Mutating a nanobody against a DUF4262 domain-containing protein

A phenylalanine in one of the target's loops stands out at this site, where it joins a tyrosine, an arginine and a glutamine around the tip of the nanobody's CDR3. The target is a DUF4262 domain-containing protein, possibly one domain of it, and the binder is a 122-residue nanobody. All structures and changes in binding described here are computed, and none is measured.

Target sequence: MRDIDDFLRRQDQIIDTTGWAVTHVLPTDDDPDTTAPFAYTVGLTAHDYPELIAAGLPPEVAHSLLNDLARRVYDKAERFAHGQSISDLIAGYDAVIIDGPPTDELLPAMAINRYGRDQIRLQQMVRPDQKGRFPWDNGYSFDPHAQPLIAQL

Starting nanobody: QVQLAESGGGLVQAGGSLRLSCAASGRTSLILSMGWFRQAPGKERDFVAGISLYSGSTYYADSVKGRFTITRDNYKNTLYLQMDSLKPEDTAVYYCKGTNTVGPDFEEEDVWGQGTLVTVSS

Numbering runs sequentially along each chain and follows no antibody scheme. The phenylalanine is target F142, and its companions are Y93, R127 and Q130. The site continues across target L57 and a helical stretch that includes E60, V61, H63, S64, L65 and D68, and takes in a loop running from D88 to A91. The nanobody meets it with all three CDRs. Each step mutates the baseline, meaning the best design so far, and every mutation is in the binder.

Step 1. R27K and S29T in CDR1 are combined with D105F in CDR3. In the prediction, this variant seems to bind the target less strongly than the baseline. Binder R27 rests against target D88 and L89 and hydrogen bonds to the D88 backbone, although it also lies near the like charge of target R72. Binder S29 hydrogen bonds to target D68 and, through its backbone, to S64, while binder D105 hydrogen bonds to target Q130. The variant cannot be placed reliably on the target, so its contacts are unknown. Lysine and threonine are conservative replacements, whereas phenylalanine removes a polar side chain, but the three effects cannot be separated.

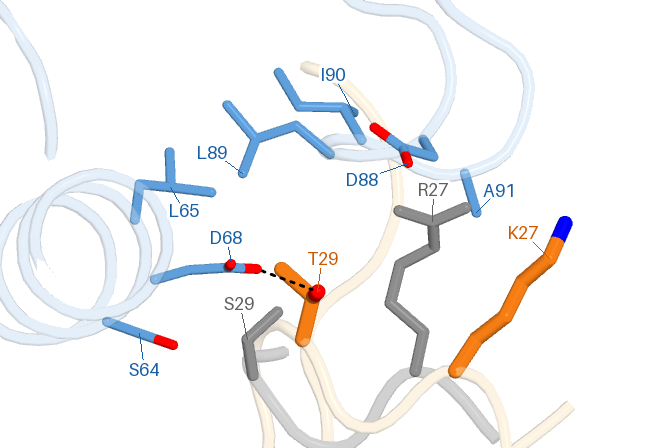
R27K and S29T near target S64, D68, D88 and L89, with old side chains in gray, new ones in orange and target residues in blue. Dashes in these pictures mark polar contacts in a single prediction; the text goes by what most predictions agree on, which may be fewer bonds.

Step 2. With S29F, G103L and D105T, binding is expected to decrease relative to the baseline. Phenylalanine lacks the hydroxyl that binder S29 can offer target D68. Binder G103, in CDR3, only grazes target I90 and Y93, and leucine there adds bulk while restricting the backbone. Threonine also alters the binder's partner for target Q130. Any of these could contribute, and no dependable model of the complex emerges to distinguish them.

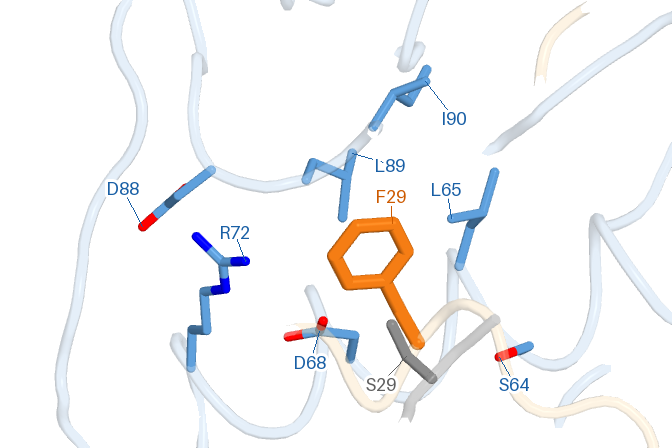
S29F beside target S64, L65, D68 and R72.

Step 3. The L30Y and P104A mutations are predicted to reduce affinity for the target. Binder L30, in CDR1, makes only glancing contact with target S64, L65, L89 and A91. Binder P104 is much more involved: it nestles against target Y93, P128, D129, Q130 and F142, and its backbone hydrogen bonds to R127. Alanine offers less surface to that group, and tyrosine may be too large at position 30. Both ideas are inferences, since the variant's placement is uncertain.

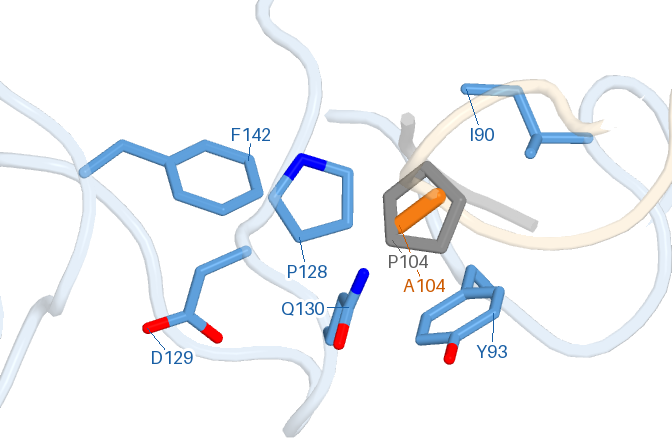
P104A among target Y93, P128, D129, Q130 and F142.

Step 4. The variant with S29T, L30E and P104I appears, by computation, to bind less strongly than the baseline. It too lacks a trustworthy bound structure. Glutamate brings a charge to where binder L30 brushes mostly nonpolar target residues, not far from acidic D68 and D88. Isoleucine keeps position 104 hydrophobic but trades the proline ring for a branched chain. The charge is a plausible liability, though it is not tested alone.

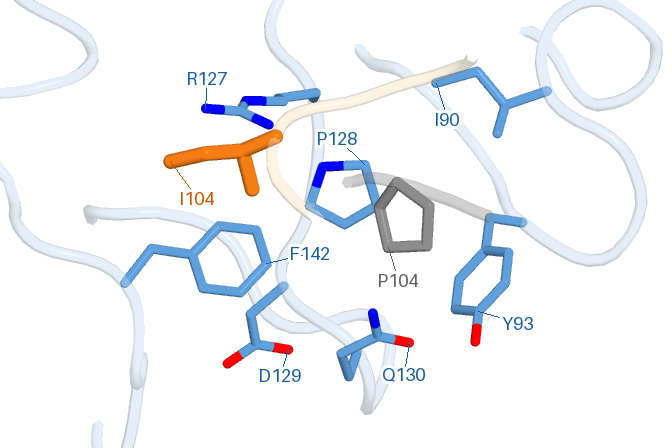
P104I, laid onto the earlier design's pose, near target Y93, R127, Q130 and F142.

Step 5. When P104W is made by itself, binding is expected to fall below the baseline. Tryptophan could in principle suit the aromatic target residues Y93 and F142 that the proline touches, but the variant settles into no convincing pose. The loss belongs to this one mutation in this particular sequence. Perhaps the nanobody, as it sits here, cannot accommodate the larger ring while keeping its other contacts.

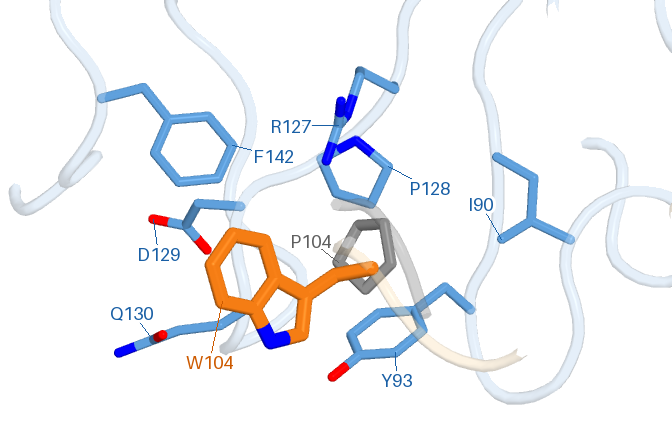
P104W beside target Y93, R127, Q130 and F142.

Step 6. L30G is predicted to enhance affinity, and the variant becomes the baseline. The leucine's faint contacts with target L65, L89 and A91 disappear, and glycine just brushes S64. Its neighbors adjust: binder S29 gains a hydrogen bond to the backbone of target L89, while binder R27 gives up its bond to the D88 backbone and now bonds to that of L89. Removing a side chain that contributes little may let CDR1 settle better against this target loop. That reading also fits the poorer variants carrying tyrosine or glutamate here.

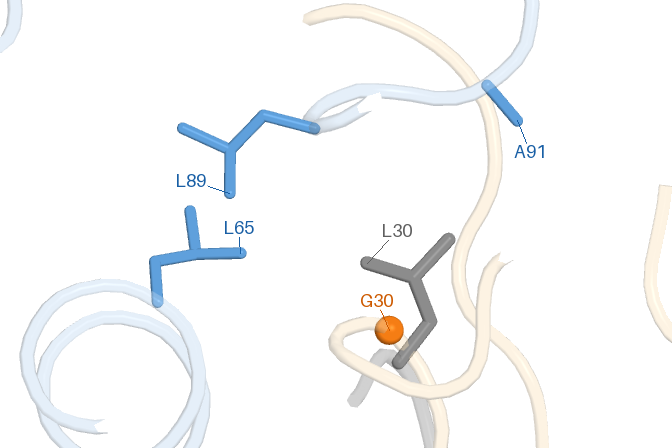
L30G near target L65, L89 and A91.

Step 7. R27L together with P104W seems, in the model, to bind more strongly than the baseline, and both mutations are kept. Binder L27 still lies against target D88, L89 and A91, but loses the arginine's contact with I90 and its hydrogen bond to L89. Binder W104 presses on target Y93, Q130 and F142 and preserves the backbone bond to R127, without the proline's packing on P128 and D129. Elsewhere, the backbone of binder I31 gains a bond to target S64, while the bonds from binder S29 to target D68 and from binder D105 to target Q130 are lost. The same tryptophan is unfavorable in step 5, so its value apparently depends on context, here G30 and L27. How the gain divides between the two new mutations is unknown.

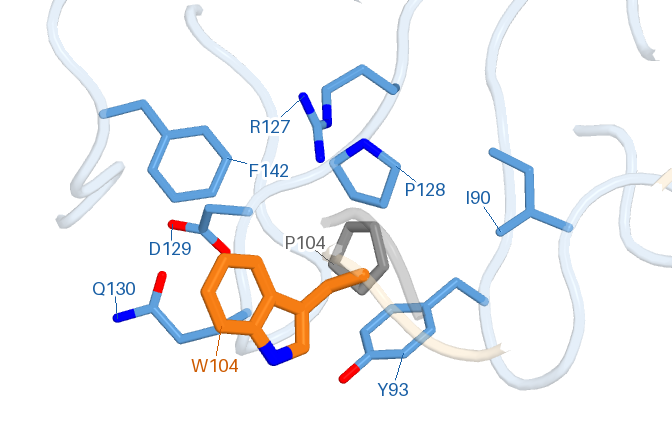
P104W with target Y93, R127, Q130 and F142 around it.

Step 8. Once G103V and F106D are introduced in CDR3, binding is expected to drop far below the baseline. Binder F106 sits on a hydrophobic patch formed by target L57, V61, L65 and I90. Aspartate would remove the ring and put a charge on that patch, which is usually costly. Valine may also crowd target I90, A91 and Y93, which binder G103 only skims. With no reliable complex to inspect, the aspartate is the likelier cause on chemical grounds alone.

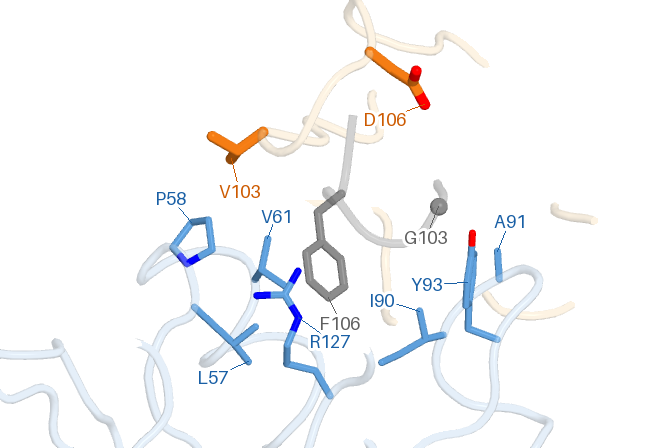
F106D and G103V, laid onto the earlier design's pose, near target L57, V61, I90 and Y93.

Step 9. L27R, T101Y and E108K are predicted to reduce affinity sharply. Arginine returns to the position where binder L27 meets target D88, L89 and A91. In CDR3, a large tyrosine replaces binder T101, which lightly touches target V61 and A91, and the charge is reversed at binder E108, which has no persistent target contact. The variant's binding mode is unresolved. Since earlier baselines carry R27, this is no evidence that arginine alone causes the drop.

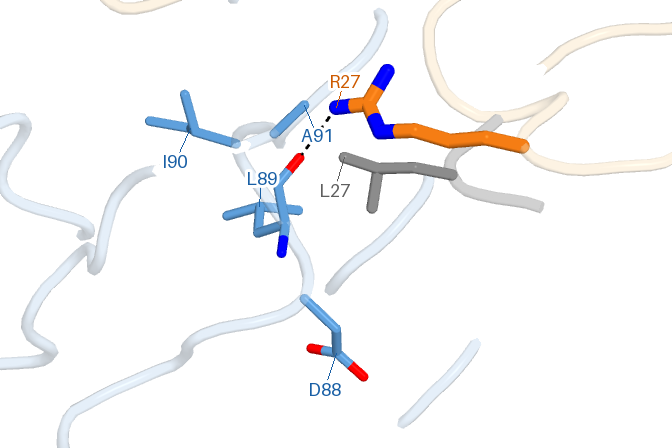
L27R beside target D88, L89, I90 and A91.

Step 10. The L27F and G30I variant appears in the calculation to bind much less strongly than the baseline, and it has no credible docked position. Phenylalanine is bulkier and more rigid than the leucine lying on target D88, L89 and A91. Isoleucine restores a side chain at binder position 30, next to target S64. The result agrees with a preference for glycine there, although F27 may share the responsibility.

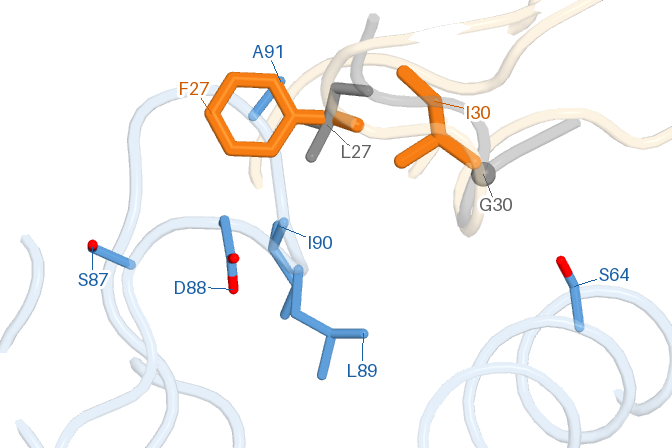
L27F and G30I near target S64 and the loop from S87 to A91.

Step 11. With N100R and T101A in CDR3, binding is expected to increase, and this pair enters the baseline. Binder N100 has no lasting target contact, and arginine only just reaches target A91. Alanine keeps the threonine's light touch on target V61 and drops the one on A91. CDR1 shifts too: the backbone of binder G30 gains a hydrogen bond to target D68, binder L27 stops packing on target L89, and binder S29 loses both its backbone bond to target S64 and its packing on D68. A small nonpolar side chain may suit V61, but these mixed changes do not clearly explain the gain.

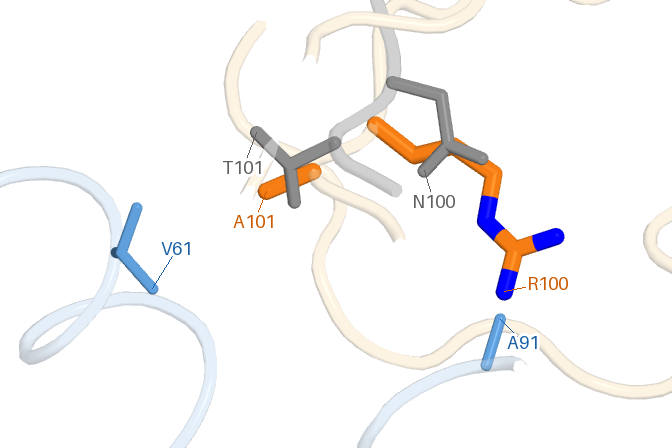
T101A and N100R near target V61 and A91.

Step 12. S55D in CDR2, with R100Y and D105N in CDR3, is predicted to enhance affinity, and all three are carried forward. Neither residue at binder position 55 holds a target contact, and Y100 loses the arginine's slight one with target A91. Binder N105 grazes target R127, whereas D105 by now has no stable partner. The backbone of binder Y54 gains a hydrogen bond to target H63, and the bond from binder G30 to target D68 disappears. The benefit may be indirect, through loop shape, and cannot be assigned to one mutation.

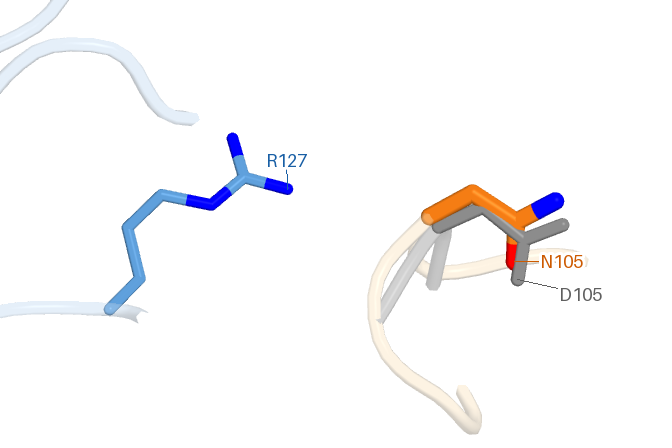
D105N beside target R127.

Step 13. The D55A variant seems, as modelled, to bind about as strongly as the baseline, which keeps D55. Neither side chain engages the target consistently. The neighboring backbone bond from binder Y54 to target H63 is lost with no clear penalty, suggesting that neither this bond nor the charge at position 55 is essential.

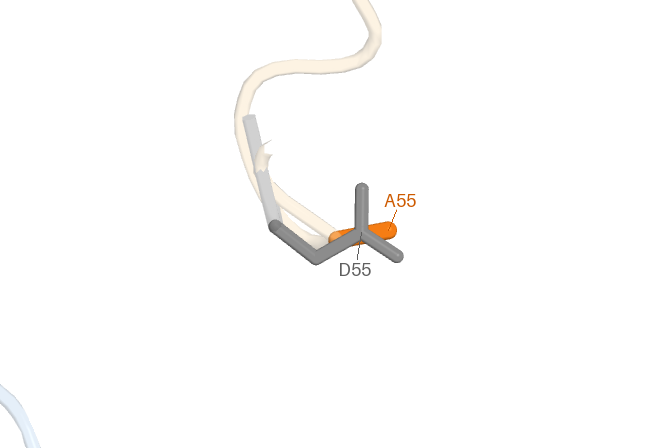
D55A, with no target residue close enough to be drawn.

Step 14. After Y54K and W104S, binding is expected to decrease greatly relative to the baseline. Binder Y54 lies across target H24, P59, E60 and H63, and binder W104 covers target Y93, Q130 and F142. Lysine might pair with E60, but it lacks a flat ring, and serine is far too small to replace tryptophan's surface. No well-defined complex is obtained. Lost aromatic packing is the probable reason, with each position's share unknown.

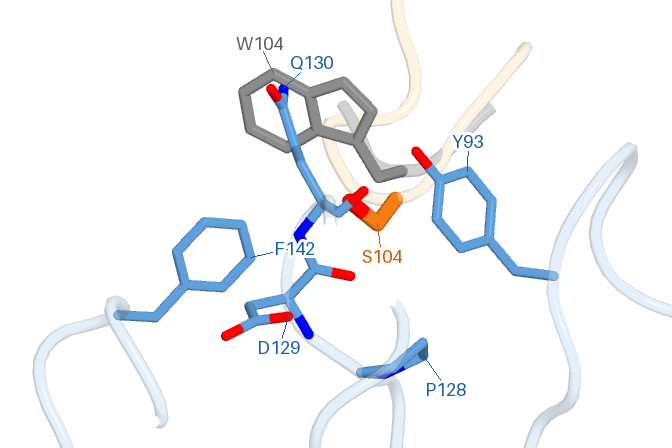
W104S facing target Y93, Q130 and F142.

Step 15. S29Y and F106Y are predicted to reduce affinity by a wide margin. Binder S29 now tucks against target L89 and hydrogen bonds to its backbone, an arrangement that tyrosine probably cannot copy. Binder F106 contacts target L57, V61, L65, I90 and R127, and tyrosine keeps the ring but adds a hydroxyl in largely nonpolar surroundings. Either change could be disruptive, and the variant's geometry is too uncertain to decide.

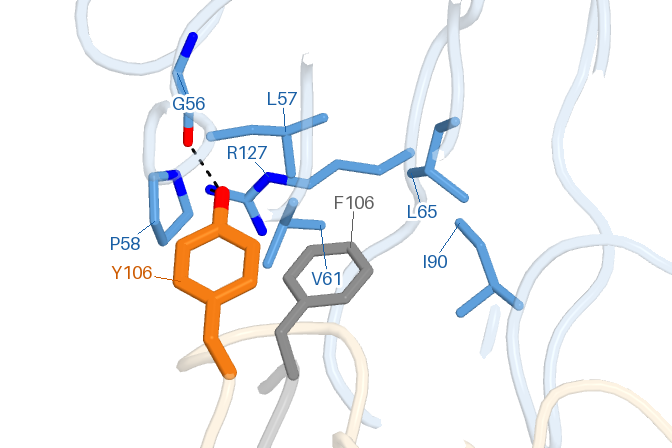
F106Y among target L57, V61, L65, I90 and R127.

Step 16. The L27V and F106Q variant seems, by prediction, to bind far less strongly than the baseline, again without a reliable pose. Valine shortens the side chain that reaches target D88 and A91, and glutamine places a polar amide on the hydrophobic patch under binder F106. Every replacement tried at position 106 is more polar than phenylalanine and accompanies a large loss, although each comes with a second mutation.

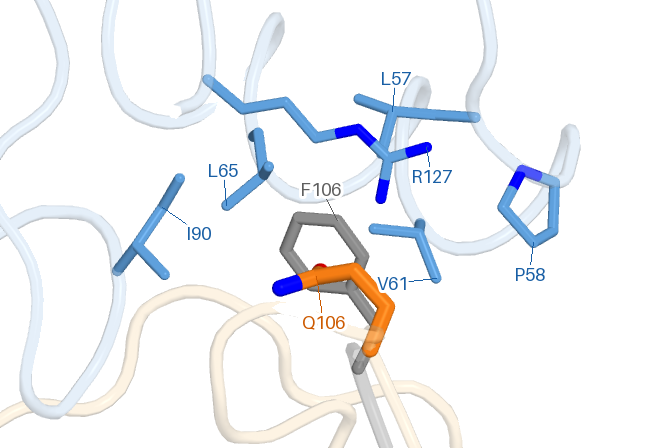
F106Q near target L57, V61, L65 and I90.

The best design overall is the one from step 12. It differs from the start by R27L, L30G, S55D, N100Y, T101A, P104W and D105N. It is predicted to bind far more strongly than the starting nanobody, and its interface is modelled with confidence.

Final nanobody: QVQLAESGGGLVQAGGSLRLSCAASGLTSGILSMGWFRQAPGKERDFVAGISLYDGSTYYADSVKGRFTITRDNYKNTLYLQMDSLKPEDTAVYYCKGTYAVGWNFEEEDVWGQGTLVTVSS

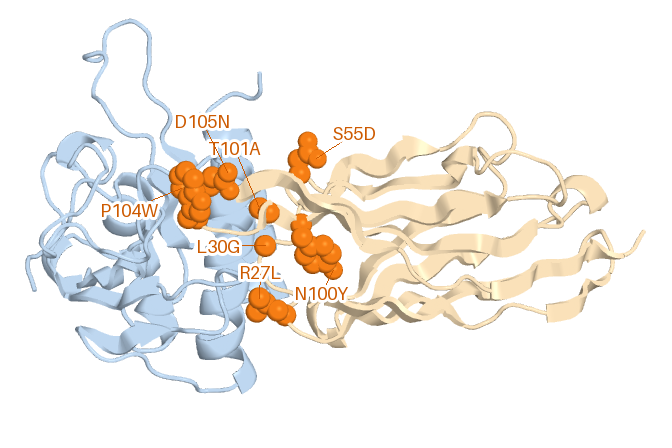
The whole final complex, with the target in pale blue, the binder in pale orange and the side chains that differ from the start as orange spheres.

The predictions favor a binder that brings three aromatic side chains to this target. F106 covers the hydrophobic patch of target L57, V61, L65 and I90. W104 meets target Y93, Q130 and F142, with a backbone bond to R127, though it is favored only alongside the changes in CDR1. Y54 lies over target H24, P59, E60 and H63.

Around them, the predictions favor small or aliphatic residues. Binder L27 rests on target D88 and A91, S29 bonds to the backbone of target L89, and G30 and I31 bond through their own backbones to target S64. Binder L32 packs against target E60 and V61, A101 also meets V61, and the framework residue Y75 adds a contact with target D75. Binder position 55 accepts either aspartate or alanine.

The changes to avoid appear to be added polarity at binder position 106, added bulk at 29, 30 or 103, and loss of the rings at 54 and 104. Most of these cautions come from combined mutations, so they are firmer as a pattern than for any single position.